User: The target is a VOC family protein from Actinomycetes: MILRHITIDAGNPYELAQFWSTVTGWPIADGDAPGDDEVLVVAPEPLPGLLFIAVPETKTVKNRVHIDWVPDRTRDEEVDHLLSLGATVHEDHRQPDGRGWVTLHDPEQNEFCIERSKSERDSA

The starting nanobody, numbered sequentially along the chain, is: QLQLVESGGGLVQAGGSMRLSCAASGSIIESNMGWHRQAPGKQRELVAAIILGETTYDDSVKGRFTISRDNTKNTVYLQMNSLKVEDTAVYYCARLRYRDYSASYWGQGTQVTVSS

Folding the sequences together gives this model.
């Protein structure tokens, strides 16, 4: 069994894919375009791609599955970057000693977490 | 938007061979690709596809047709051998959806006519 895609329902698949492509540095598949009902963000092997698919429904309750990300830059730098891209803070779990994470919403209100970078965890 | 342009159709004698080409306006490396055909008065039907790097064929063409692609040229091919009059149709290149493999983009089509 192979985890091929993490599929994410979207009102606008291309725009949501652009957000995640910018955040991850992973490219949108070249054949995918604005207005398409399926848009793929291509992960490096062996990671699953992020597949955004058009649905008519809007999100009304929190997701029960969310993705946790370890950033390359510091956690706080990544959070600031995400806010500049249109994400919002959902729950801030950062501690005064530098531990913890932040749960954010993407532009379509999906919850995701930003953890400390590997460097930050190793330096602790 | 991705554009697909078929070429290579025409008139061919039964038992002959022909190769169709489908040029894409962008990279097709991550795409599932297919060839469909529509005979006069019939519905468009899938003939051959490349799905997740694997080739599949309709039973009516298996062993006679070969789908392939050249990712450096963004081109998909359909090699058609041992052609029969029943293969007469307009042939369409398609990009297939990631989940259900239905066509999301179509080319304009190229006519293939097989004469006895």
């Amino acid at each position: 069994m192979i985890l091929r895609h993490i599929t994410i329902d979207a009102g606008n698949p291309y725009e949501l894919a652009q957000f995640w492509s910018t955040v991850t540095g992973w490219p949108i598949a070249d054949g995918d375009a604005p207005g398409d009902d399926e848009v793929l963000v291509v992960a490096p092997e062996p990671l699953p791609g992020l597949l955004f698919i058009a649905v008519p429904e809007t999100k009304t309750v929190k997701n029960r599955v969310h993705i946790d990300w370890v950033p390359d830059r510091t956690r706080d730098e990544e959070v600031d970057h995400l806010l500049s891209l249109g994400a919002t803070v959902h729950e801030d779990h950062r501690q005064p000693d530098g531990r913890g994470w932040v749960t954010l919403h993407d532009p379509e209100q999906n919850e995701f977490c930003i953890e400390r970078s590997k460097s930050e965890r190793d330096s602790a | 938007q991705l554009q697909l342009v078929e070429s290579g159709g025409g008139l061919v004698q039964a038992g002959g061979s022909m190769r169709l080409s489908c040029a894409a306006s962008g990279s097709i490396i991550e795409s599932n690709m297919g060839w469909h055909r529509q005979a006069p008065g019939k519905q468009r039907e899938l003939v051959a596809a490349i799905i997740l790097g694997e080739t599949t064929y309709d039973d009516s063409v298996k062993g006679r047709f070969t789908i392939s692609r050249d990712n450096t040229k963004n081109t998909v091919y359909l090699q058609m051998n041992s052609l029969k009059v029943e293969d007469t149709a307009v042939y369409y290149c398609a990009r297939l959806r990631y989940r259900d493999y239905s066509a999301s983009y179509w080319g304009q089509g190229t006519q293939v006519t097989v004469s006895s």

All structures and effects here come from computation rather than experiment.

Would the E30S+R97G variant be a stronger or a weaker candidate for binding?

Model: Weaker, the predictions suggest, so the starting design remains the reference, the best so far. The binder's Glu30 in CDR1 rests against target Ala29 and Val42, while its Arg97 in CDR3 forms a salt bridge with target Asp37 and touches Glu38. The variant has no reliable pose, and the two effects can't be separated.

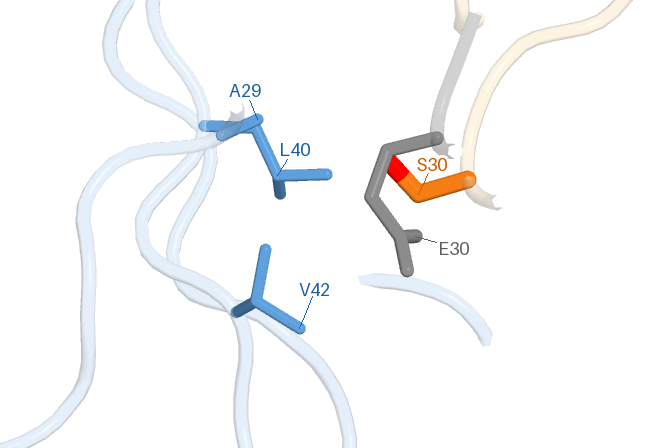
E30S near target Ala29, Leu40 and Val42, with the old side chain gray, the new one orange and target residues blue. These views use one predicted model apiece and draw its polar contacts as dashes; the text follows the consensus of the predictions, so the two can differ.

User: Is binding impaired by Y98D+Y105T?

Model: Yes, predicted binding is impaired. In CDR3, Tyr98 lies against target His5, Glu38, Leu40 and Leu51 and hydrogen-bonds to Asp32, while Tyr105 hydrogen-bonds to target Asp36. The new contacts are uncertain, but trading a ring for a carboxylate among acidic and hydrophobic neighbours is plausibly costly.

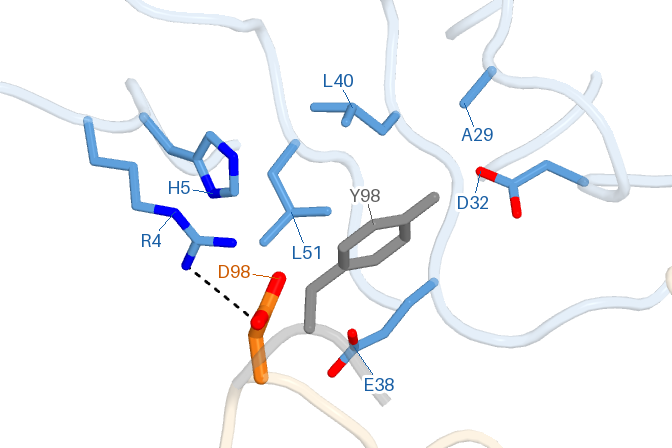
Y98D among target His5, Asp32, Glu38, Leu40 and Leu51.

User: What's L52V likely to do to binding?

Model: Likely nothing, so the reference stays. Leucine and valine at this CDR2 position both touch target Arg4, and the shorter side chain appears to suffice.

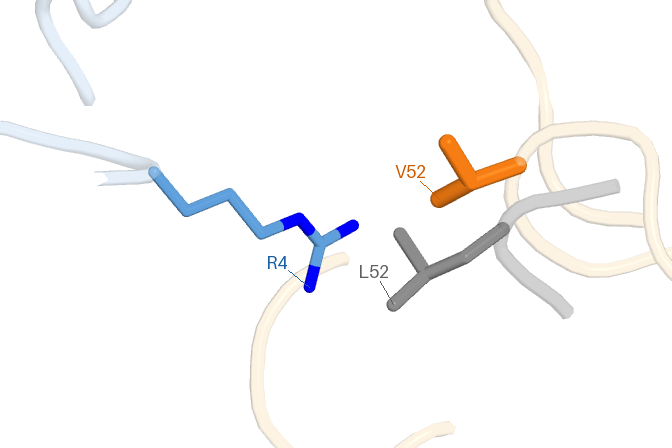
L52V beside target Arg4.

User: Is R97G alone worse at binding than the reference?

Model: Yes, it is predicted to be worse. Glycine has no side chain to pair with target Asp37 or lean on Glu38, and it may loosen CDR3, though the variant can't be placed well enough to tell.

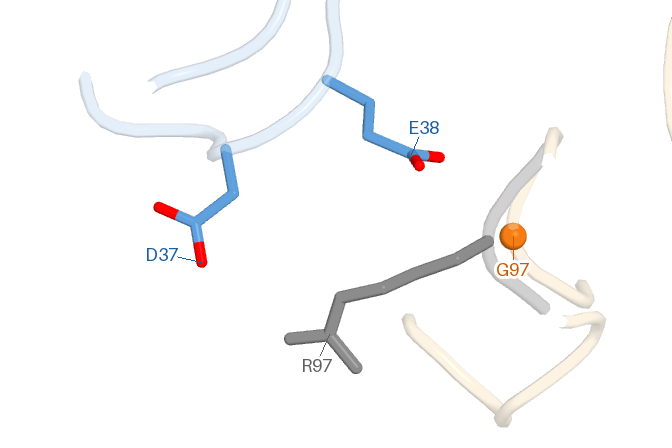
R97G beside target Asp37 and Glu38.

User: Should Y105S be avoided?

Model: Not necessarily; it's computed to be neutral, and isn't carried forward. Serine gives up the tyrosine's hydrogen bond and packing with target Asp36, and binder Arg95 loses its salt bridge to that residue too. The contacts don't explain why this is tolerated.

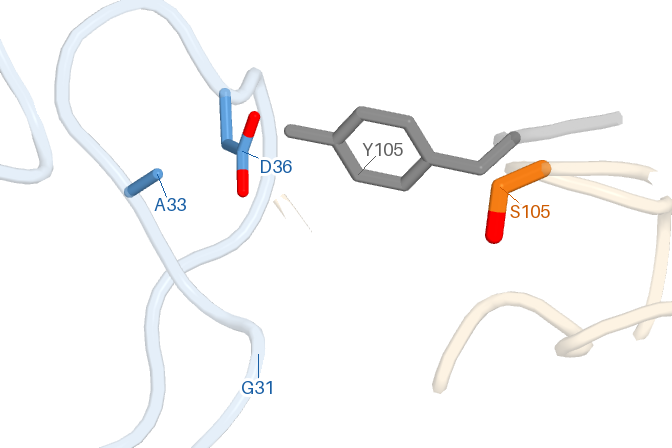
Y105S near target Gly31, Ala33 and Asp36.

User: Would S27F make a stronger or a weaker candidate?

Model: Weaker, as modelled. Ser27 in CDR1 sits against Asp30 in a target loop. No dependable pose emerges with phenylalanine, but a bulky, nonpolar ring may fit poorly beside that acid.

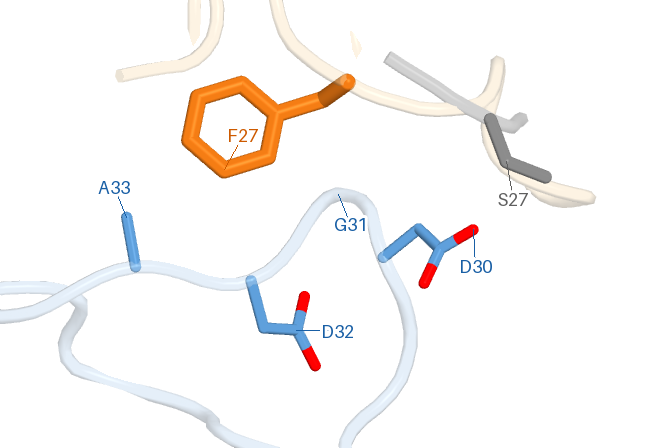
S27F laid onto the earlier design's pose, near target Asp30, Gly31, Asp32 and Ala33.

User: Is binding impaired by E30S+R97N?

Model: Yes, it is expected to be. Neutral asparagine can't reproduce the salt bridge to target Asp37, and serine has less reach toward target Ala29 and Val42. Either could matter, and the variant's placement is unresolved.

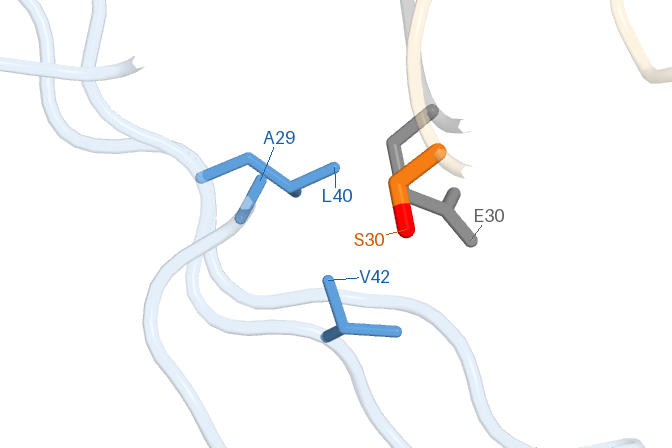
E30S near target Ala29, Leu40 and Val42.

User: What's R99N+Y105F likely to do?

Model: Likely diminish binding, by the predictions. Arg99 in CDR3 lies on Leu51 and Ile53 in a target strand, and binder Tyr105 bonds to target Asp36. The new contacts can't be read with confidence. Since serine is tolerated at 105, suspicion falls on the short, polar Asn99, but this step doesn't isolate it.

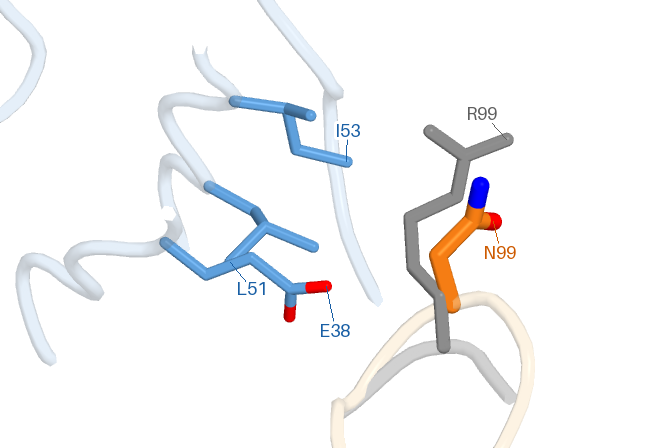
R99N near target Glu38, Leu51 and Ile53.

User: Is the Y98W variant worse at binding than the reference?

Model: No, it is predicted to be better, and becomes the reference. Tryptophan keeps the hydrogen bonds to target Asp32 and Glu38 and the packing against Leu40 and Leu51. It trades target His5 for Ala29 and adds a backbone hydrogen bond to Arg4. Its larger ring probably covers this partly hydrophobic patch better while still offering a hydrogen-bond donor.

Elsewhere, binder Ser27 now hydrogen-bonds to target Asp30, binder Glu30 touches that aspartate and leaves target Val42, and binder Arg99 gains a backbone hydrogen bond to target Glu38. Binder Leu52 loses contact with target Arg4.

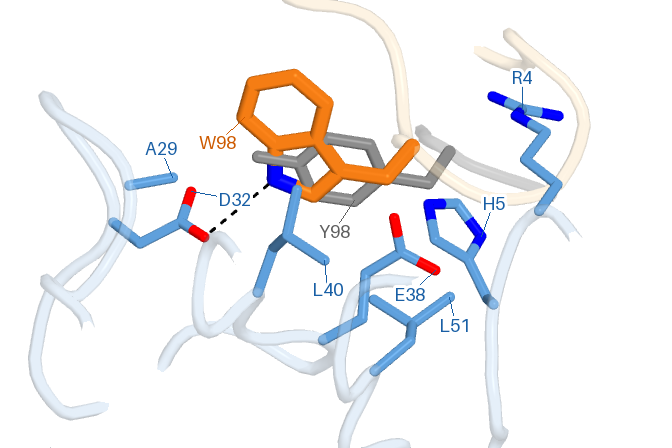
Y98W among target Arg4, His5, Ala29, Asp32, Glu38, Leu40 and Leu51.

User: Should S27I+Y105R be avoided?

Model: Yes, predicted binding drops sharply. The reference's Ser27 and Tyr105 hydrogen-bond to target Asp30 and Asp36, respectively. Isoleucine adds bulk and removes a hydroxyl, as phenylalanine does at 27, but there is no trustworthy pose, and Arg105 may share the blame.

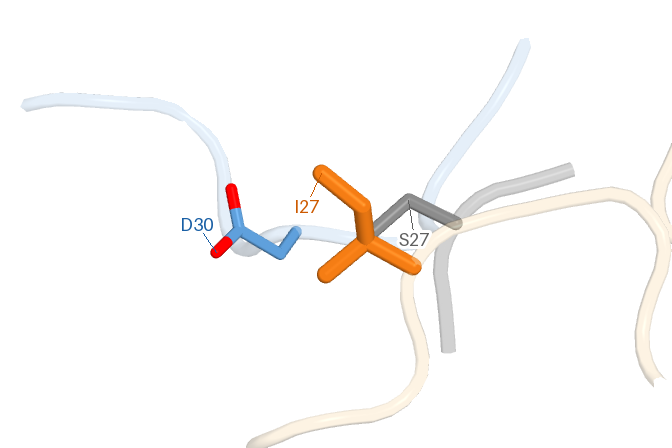
S27I beside target Asp30.

User: Would R97K give a stronger or a weaker candidate?

Model: Far weaker, it seems from the modelling. Lysine keeps the charge, yet yields no clear binding arrangement. The contacts with target Asp37 and Glu38 may depend on arginine's reach and its flat guanidinium group, which can donate several hydrogen bonds.

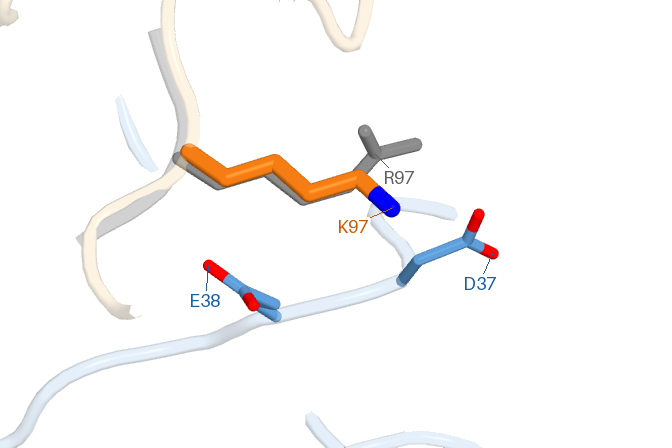
R97K beside target Asp37 and Glu38.

User: Is binding impaired by R97G now that the binder has Trp98?

Model: Yes, severely, in the predictions. The side chain that pairs with target Asp37 is gone again, and the pose is uncertain. Tryptophan apparently can't compensate.

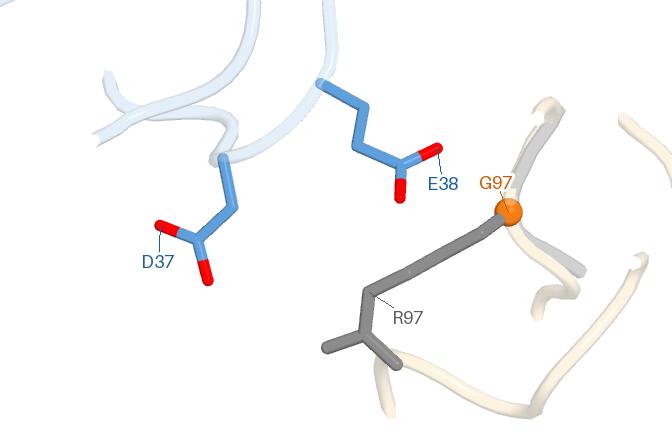
R97G beside target Asp37 and Glu38.

User: What's I29S+R99K likely to do?

Model: Likely enhance binding, as computed, so both replacements join the reference. In CDR1, Ile29 only grazes target Asp30, whereas serine hydrogen-bonds to it. Binder Lys99 keeps the arginine's backbone bond to target Glu38 and its contact with Leu51, and adds packing against Ile53 and a hydrogen bond to Thr7. Lysine's hydrocarbon stem and polar tip seem suited to that surface, though either replacement could supply the gain.

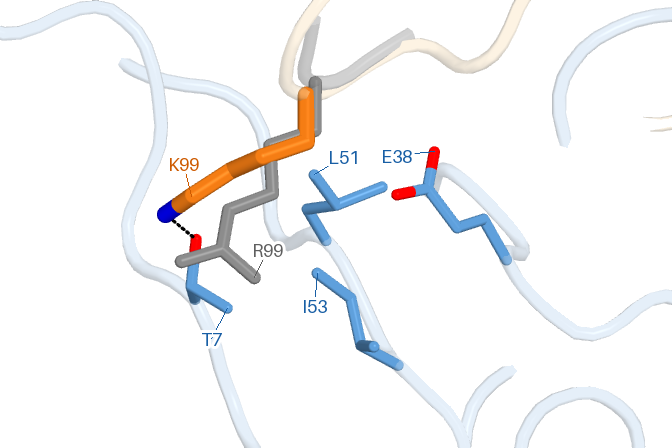
R99K among target Thr7, Glu38, Leu51 and Ile53.

User: Is the S29R+L52Q variant worse than the reference?

Model: No, its predicted binding is better, and it takes over as the reference. Binder Arg29 turns the hydrogen bond with target Asp30 into a salt bridge. Binder Gln52 just brushes target Arg4, where leucine has no lasting contact. The charge pair is the likelier cause, but neither replacement is tried alone.

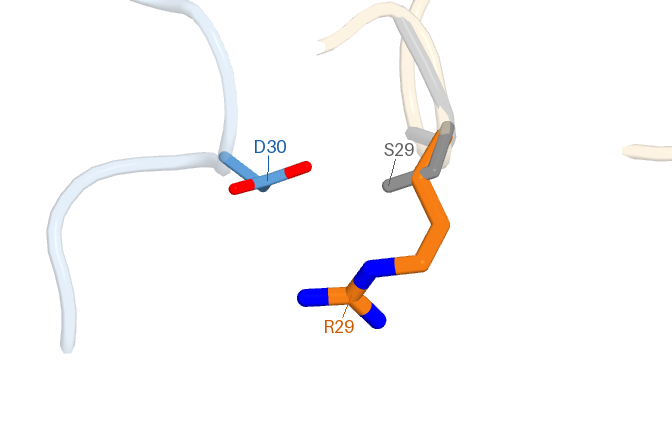
S29R beside target Asp30.

User: Should R97L+W98Y be avoided?

Model: Yes, modelled binding falls steeply. Binder Leu97 still touches target Glu38 but loses the salt bridge to Asp37. Binder Tyr98 retains most of the tryptophan's contacts, though not target Ala29. Binder Glu30 picks up that alanine and binder Arg95 gains a salt bridge to target Asp32, without making up the loss. Earlier steps suggest both replacements contribute.

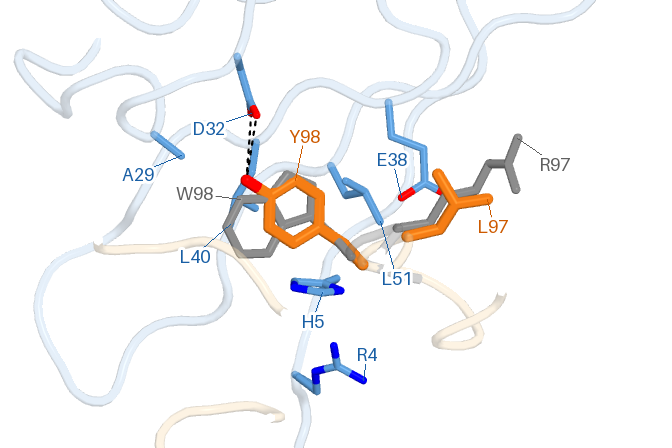
R97L+W98Y near target Arg4, Ala29, Asp32, Glu38, Leu40 and Leu51.

User: Would S27Y+E30Y be a stronger or a weaker candidate?

Model: Much weaker, by prediction. The binder's Ser27 hydrogen-bonds to target Asp30, and its Glu30 bonds to that residue's backbone. Two large rings may crowd this loop, though no convincing pose is available to show it.

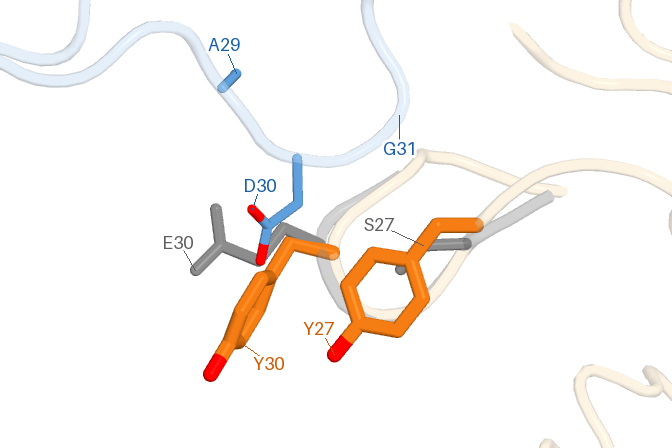
S27Y+E30Y near target Ala29, Asp30 and Gly31.

User: Which design comes out best overall?

Model: The one carrying I29R+L52Q+Y98W+R99K relative to the start: QLQLVESGGGLVQAGGSMRLSCAASGSIRESNMGWHRQAPGKQRELVAAIIQGETTYDDSVKGRFTISRDNTKNTVYLQMNSLKVEDTAVYYCARLRWKDYSASYWGQGTQVTVSS

It is predicted to bind far better than the starting design, with moderate confidence in the modelled interface.

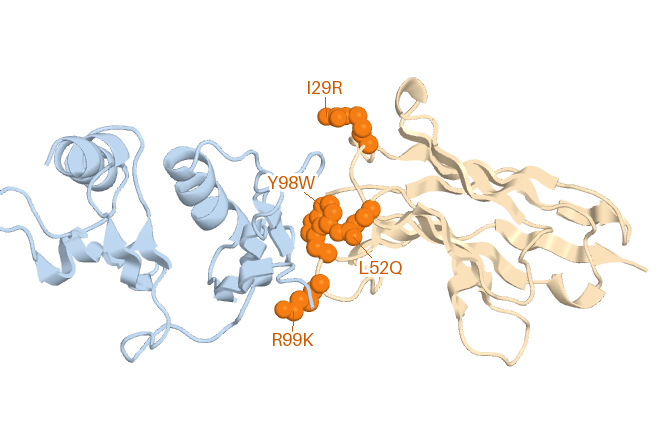
The whole final complex, target pale blue and binder pale orange, with side chains that differ from the start as orange spheres.

User: What does this target want from a binder?

Model: The predictions favor positive charges and hydrogen-bond donors facing its acidic loop, with packing against the neighbouring strands. In CDR3, that means Arg97 paired with target Asp37, Trp98 over target Leu40 and Leu51 and bonded to Asp32, and Lys99 reaching target Thr7, Leu51 and Ile53. In CDR1, they favor a small, polar Ser27 and a positive Arg29, alongside Glu30, around target Asp30. The support for Arg29 and Lys99 comes only from paired replacements.

Binder Arg95 and Tyr101 engage target Asp36 and Arg4, respectively, but are never varied. Binder positions 52 and 105 look more forgiving, at least in the starting design.

The predictions argue against replacing the binder's Arg97, even with lysine, and against bulk at 27. Less certainly, they also disfavor an acid at 98 and a short side chain at 99.